# Editing a minibinder against a bacterial glycogen phosphorylase

Our starting design was a 68-residue minibinder, set against a helical face of a bacterial glycogen/starch/alpha-glucan phosphorylase, possibly just one domain of the enzyme. Nobody measured binding here: every structure and outcome is a computed prediction.

The target: MESIKAHNKRKLARHLKEHQGVEINSNSIFDIQIKRLHEYKRQQMNALYVIHKYLDIKAGNIPARPITIFFGGKAAPAYTIAQDIIHLILCMSEVIANDPAVAPHLQVVMVENYNVTAASFLIP

The starting binder: PRESFFDRLARDPDDPDVRESLEALAESFEEAGIPLDEAVAMIRAAGRAVGNERAAEIFVDFLRRRRQ

The two are predicted to dock like this:
């Protein structure tokens, strides 16, 4: 019997496919990095986390279960470093998706428009 | 096509906004407790991911000088 958590993960997966064209593994561990108010360094920490996981897997440290890392939101308008870090995260997402040694174990997804509607899928 | 931070770093490493970003990123490595050799590997991976390995080496040199 499907749990409430598993049901919500499938709903998020359907939402992302329908609105962003992104397919995710709803059986993976969802690692949710939701943007919060006053985060000056959140995007830098998100990028470091992604790169660290990528290098760990390349070094042979394979997680027991696949992981999907979610990044949401956008930094303050005109804050160029945050925009640059988001671009880096998206580049890493592509690198990971195209690396057969990593792709089965790690996926990185930037969630667009994490307004109230999207928050109902990301906040348990 | 939007110019990346790495592209801006390679083009004008003395730009005040670029230098501010370098300092902020270096602080993030320190706050995370990441050893220098691991930070170097991460910066080089980022350079490959964005297609600007020269900028990654400029960043590595900055980080090494900062930690001396």
């Amino acid at each position: 019997m499907e749990s409430i958590k598993a049901h919500n993960k499938r709903k998020l997966a359907r939402h992302l496919k329908e609105h962003q064209g992104v397919e995710i593994n709803s059986n993976s561990i969802f690692d949710i990095q939701i943007k919060r108010l006053h985060e000056y360094k959140r995007q830098q920490m998100n990028a470091l986390y992604v790169i660290h996981k990528y290098l760990d897997i390349k070094a042979g440290n394979i997680p027991a279960r696949p992981i999907t890392i979610f990044f949401g939101g956008k930094a303050a308008p005109a804050y160029t470093i945050a925009q640059d870090i988001i671009h880096l995260i998206l580049c890493m997402s592509e690198v990971i998706a195209n690396d057969p040694a990593v792709a089965p174990h790690l996926q990185v997804v930037m969630v667009e428009n994490y307004n109230v509607t999207a928050a109902s899928f990301l906040i348990p | 096509p939007r110019e990346s931070f790495f592209d801006r770093l390679a083009r004008d490493p003395d730009d005040p906004d670029v230098r501010e970003s370098l300092e902020a990123l270096a602080e993030s490595f320190e706050e995370a407790g990441i050893p220098l050799d691991e930070a170097v590997a991460m910066i080089r991976a980022a350079g490959r991911a964005v297609g600007n390995e020269r900028a990654a080496e400029i960043f590595v040199d900055f980080l090494r000088r900062r930690r001396q």

Near the binder's N-terminus, R2, F5 and R8 gathered around target D84. From helix 2, L25 rested on target Q44 and I85, and F29 on L48. From helix 3, M42 lay against target L48, I51, H52 and L55, while A46, A49 and V50 covered L88, C91 and M92. This design was our first running best.

## 1. E38T

We began in binder helix 3, where E38 hydrogen-bonded to target H52. The binder carrying E38T was predicted to underperform the running best. No reliable pose emerged, but threonine may simply have been too short to reach the histidine.

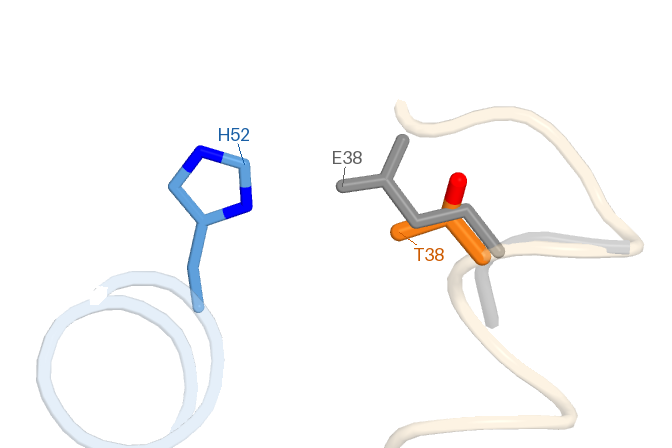
E38T overlaid on the earlier pose near target H52, with the old side chain gray, the new one orange and target residues blue. Only one of the repeated predictions is pictured each time, with dashes for its possible hydrogen bonds; the text goes by what most predictions agree on, which may be fewer bonds.

## 2. R8T

In binder helix 1, R8 lay against target D84 and formed a salt bridge with it. R8T likely made a looser binder. Its placement was uncertain, though losing arginine's reach and positive charge beside an aspartate is a plausible cause.

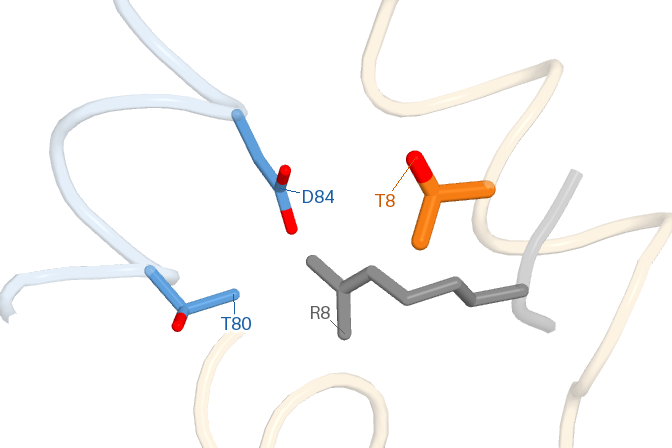
R8T with target T80 and D84.

## 3. A49L

Binder A49, in helix 3, sat against target M92. A49L made predicted binding weaker. The complex could not be modelled with confidence; perhaps leucine needed more room than this closely fitting spot offered.

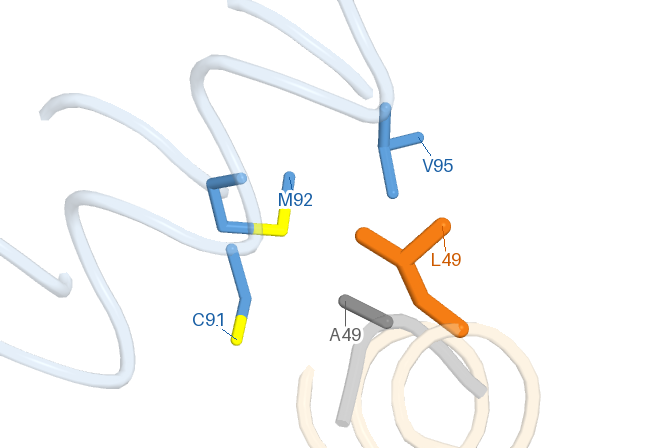
A49L overlaid on the earlier pose, with target C91, M92 and V95.

## 4. E3Q

Binder E3, in the N-terminal loop, only grazed target D84. With E3Q, the binder was predicted to fall behind the running best. No dependable pose came out, and so faint an original contact does not explain the loss.

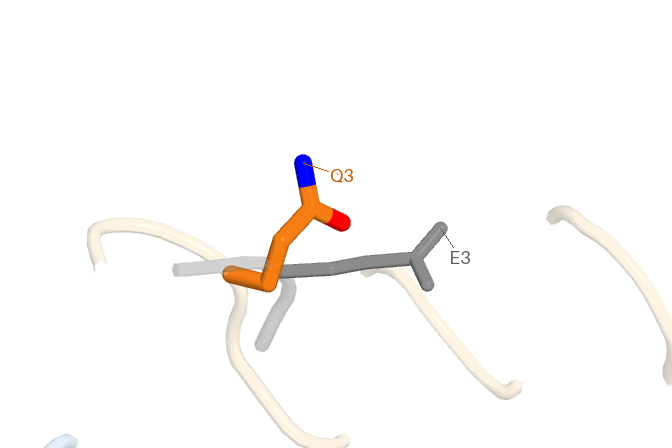
E3Q overlaid on the earlier pose, with no target residue near enough to draw.

## 5. R2H

Next door, binder R2 leaned on target Q83 and made a salt bridge with D84. R2H probably loosened binding, according to the prediction. The pose was unresolved, but histidine is shorter and mostly uncharged, so it was presumably a poor partner for the aspartate.

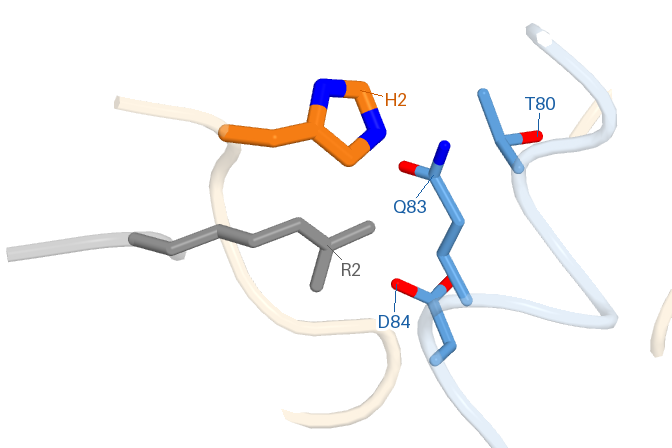
R2H overlaid on the earlier pose, with target T80, Q83 and D84.

## 6. E27V+A45Y

Binder E27, in helix 2, had no consistent target contact, while A45, in helix 3, brushed target I51 and L55. E27V+A45Y made computed binding far weaker, leaving no trustworthy pose. Tyrosine may have crowded the interface, and valine is less comfortable in a helix, but we could not separate the two effects.

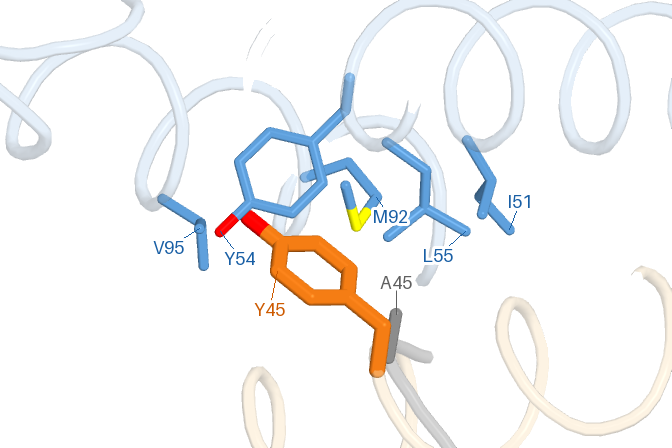
A45Y overlaid on the earlier pose, with target I51, Y54, L55, M92 and V95.

## 7. A24S

Binder A24, in helix 2, lightly touched target Q44 and I81. Carrying A24S, the binder was predicted to outperform the running best, and it took over that role.

The serine hydrogen-bonded to target Q44, and binder S28 gained a hydrogen bond to target K41. A small hydroxyl group apparently suited this polar patch, adding a bond with very little bulk.

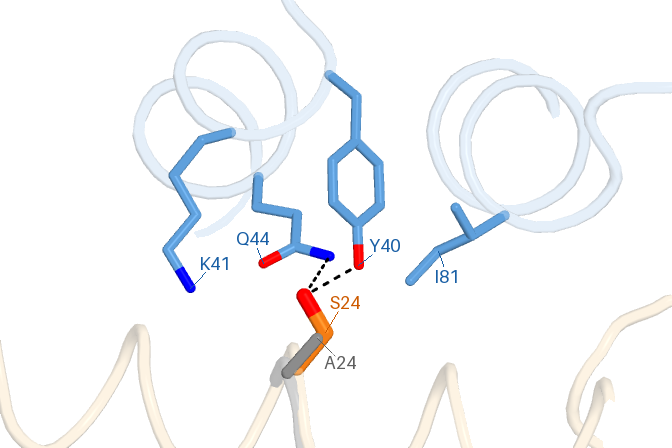
A24S with target Y40, K41, Q44 and I81.

## 8. F6W

Binder F6, in helix 1, made no lasting contact with the target. F6W likely made a tighter binder, and we carried it forward alongside A24S.

The tryptophan only skimmed target D84 and L88, but other binder contacts shifted. R2 now lay on target T80, and F5 met I81 and made a backbone hydrogen bond to D84. Meanwhile, R8 lost its salt bridge and S21 left target I81. The benefit may therefore have come indirectly, from reseating the N-terminal region.

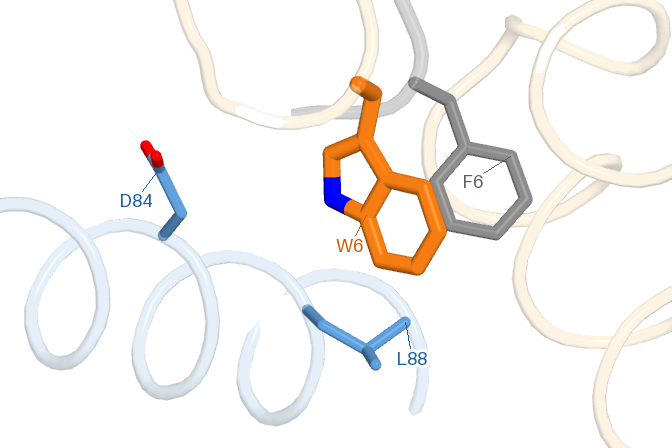
F6W with target D84 and L88.

## 9. V50Y

In helix 3, binder V50 nestled against target L88 and C91. V50Y made predicted binding much weaker. No convincing pose remained; the large ring probably could not fit where a compact valine had.

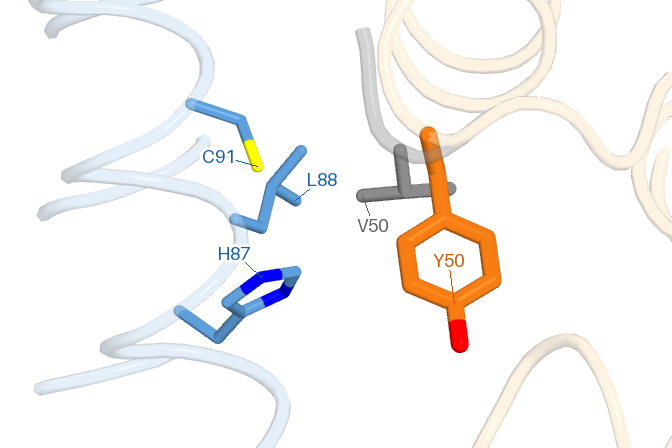
V50Y overlaid on the earlier pose, with target H87, L88 and C91.

## 10. S28G+A49V

Binder S28, in helix 2, hydrogen-bonded to target K41 and Q44, and binder A49 rested on C91 and M92. With S28G+A49V, the binder was predicted to fall far short of the running best.

Glycine lost those bonds and just grazed target M45, while valine added contact with L88. The binder also lost R2's salt bridge to D84, F5's contact with I81 and S24's backbone hydrogen bond to K41. Either edit could have been responsible: glycine removes a hydroxyl and destabilizes helices, and valine, like leucine earlier, may have been too bulky at position 49.

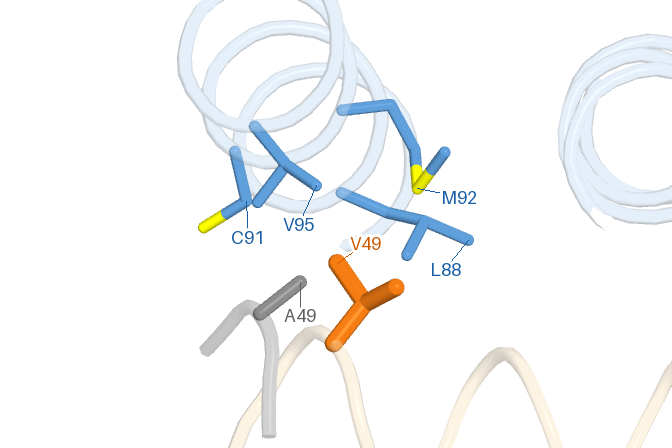
A49V with target L88, C91, M92 and V95.

## 11. L25W+F29L

In binder helix 2, L25 now lay against target Q44, and F29 against L48. L25W+F29L likely tightened binding, and this variant became the running best.

The tryptophan spread across target Q44, A47, L48, I85 and L88, while the new leucine kept the contact with L48. Binder R8 regained its salt bridge to D84, although F5 left I81. The broad ring seemed well suited to this largely hydrophobic surface, but this step alone could not divide the credit between the edits.

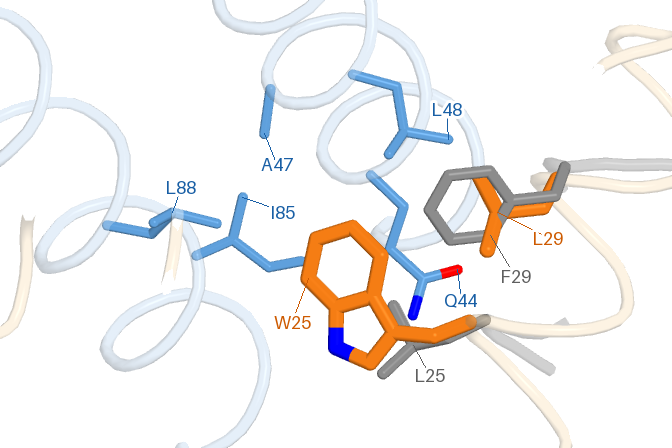
L25W+F29L with target Q44, A47, L48, I85 and L88.

## 12. L29P

The newly placed binder L29 sat on target L48. L29P weakened predicted binding. Proline still touched L48, but binder W25 lost target A47, and binder V50 lost L88. Proline lacks the backbone hydrogen a helix needs, so it may have distorted helix 2 and disturbed the packing around it.

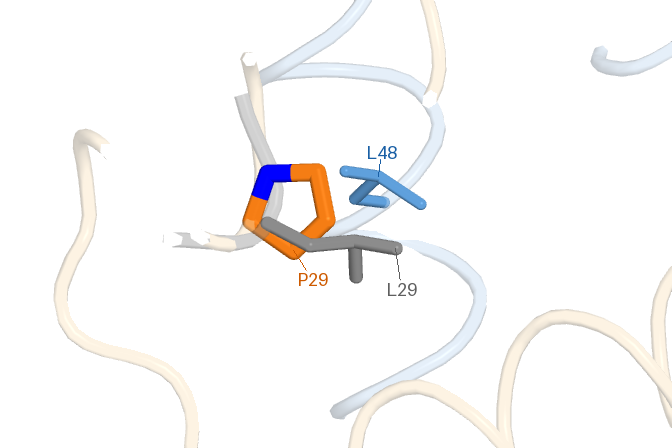
L29P with target L48.

## 13. A45P

Binder A45, within helix 3, now rested on target L55. The A45P variant was predicted to bind less well than the running best. Proline made only glancing contact with target L55 and M92, while binder W25 lost I85 and A49 lost M92. Again, a strained helix was a likely cause.

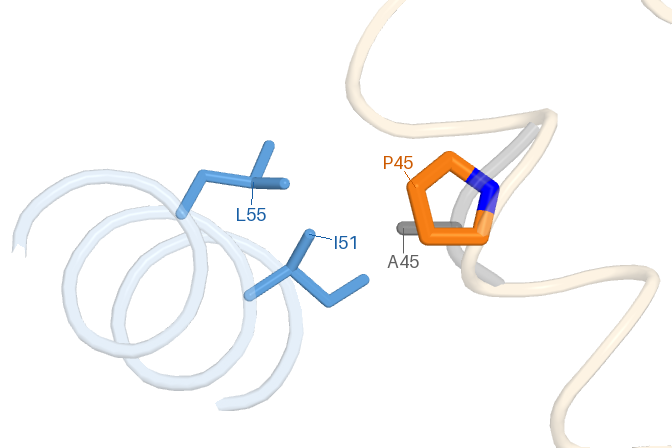
A45P with target I51 and L55.

## 14. S4T

Back in the N-terminal loop, binder S4 brushed target D84. S4T left the binder, by prediction, neither tighter nor looser, and it was not kept. Threonine settled against target H87, but that peripheral contact apparently added little.

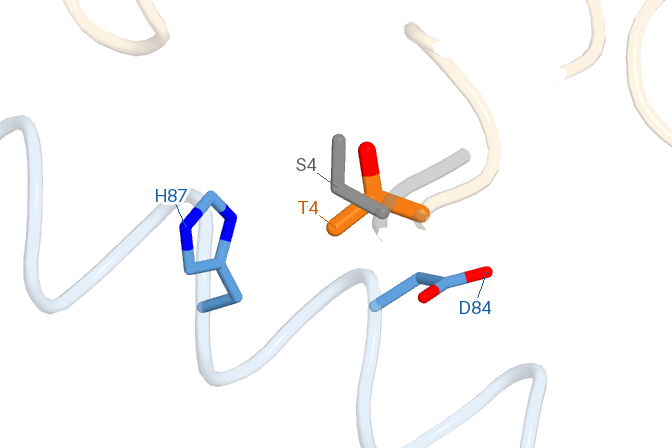
S4T with target D84 and H87.

## 15. W25L

Binder W25 covered target Q44, A47, L48, I85 and L88, and this edit restored the original leucine while retaining L29. W25L made computed binding far weaker.

Leucine held only Q44, and binder R8 lost its salt bridge to D84. Because this edit stood alone, it pointed to tryptophan as the main contributor in step 11, probably through hydrophobic surface that leucine could not cover.

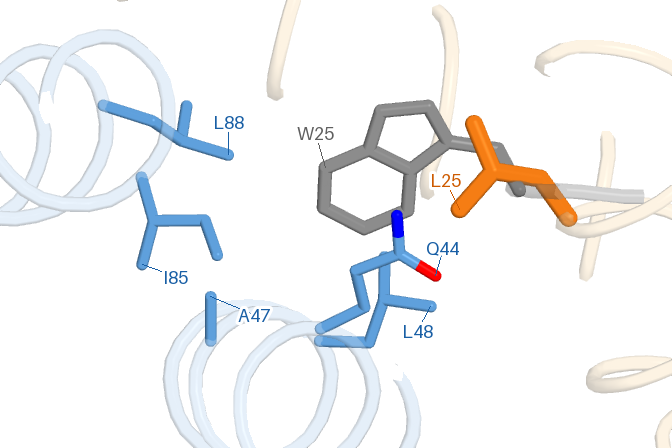
W25L with target Q44, A47, L48, I85 and L88.

## 16. A32Q+E38K

Binder A32, in helix 2, lay on target M45, and binder E38 hydrogen-bonded to H52. Carrying A32Q+E38K, the binder was predicted to roughly match the running best, which stayed in place.

Glutamine kept only a faint contact with M45, while lysine both hydrogen-bonded to H52 and lay against it. Taken with E38T, this suggested that reach mattered more than the sign of the charge, though the paired edits could have offset each other.

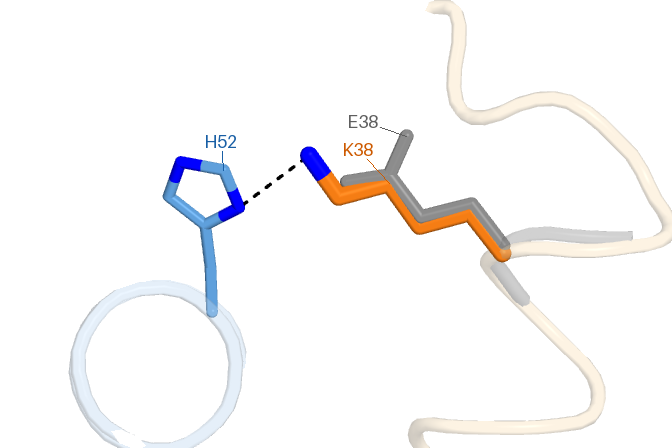
E38K with target H52.

## 17. S24A+W25M

Binder S24 rested on target Y40 and hydrogen-bonded to Q44, beside W25 and its broad hydrophobic footprint. S24A+W25M likely made a much looser binder.

Alanine kept Y40 but lost the hydrogen bond, and methionine merely grazed Q44. Steps 7 and 15 suggested that both edits contributed. Methionine, like leucine, seemed unable to stand in for a wide, flat ring.

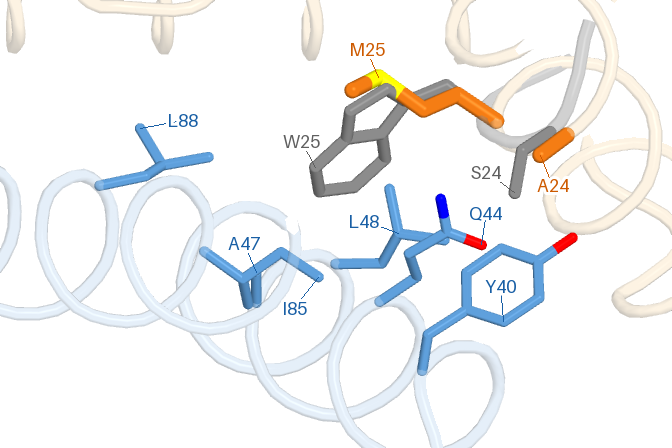
S24A+W25M with target Y40, Q44, A47, L48, I85 and L88.

## What this target wants

The best design overall came from step 11 and carried F6W+A24S+L25W+F29L. It was predicted to bind far better than the start, with a confidently modelled interface.

Its sequence: PRESFWDRLARDPDDPDVRESLESWAESLEEAGIPLDEAVAMIRAAGRAVGNERAAEIFVDFLRRRRQ

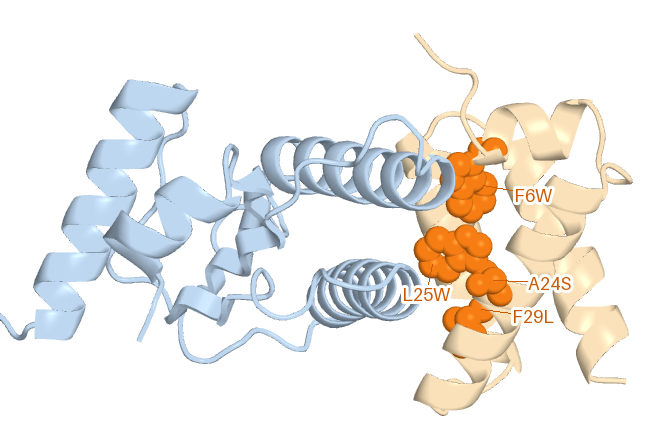
The whole final complex, with the target pale blue, the binder pale orange and the side chains that differ from the start as orange spheres.

The predictions favor a large aromatic side chain at binder position 25, where tryptophan spanned the target surface from Q44 to L88. Around it they favor hydrophobic packing: L29 on target L48, and M42, which was never varied, against L48, I51, H52 and L55. Along helix 3 they favor the compact A45, A49 and V50, facing target L55, L88, C91 and M92.

Around that core, they favor polar partners. Binder S24 and S28 offered small hydroxyls to target Q44, and E27 ended up paired with K41. Position 38 seemed to need a long polar side chain to reach target H52. Near target Q83 and D84, arginines at binder positions 2 and 8 were preferred to the shorter replacements tried, with F5 packing on D84 and W6 probably helping indirectly.

The predictions argue against shrinking W25, adding bulk to the close-fitting face of helix 3, putting proline in the interface helices, and shortening the polar side chains that reach their partners. An extra contact was not enough by itself: the favored edits added a hydrogen bond or broader packing while leaving most of the surrounding interface intact.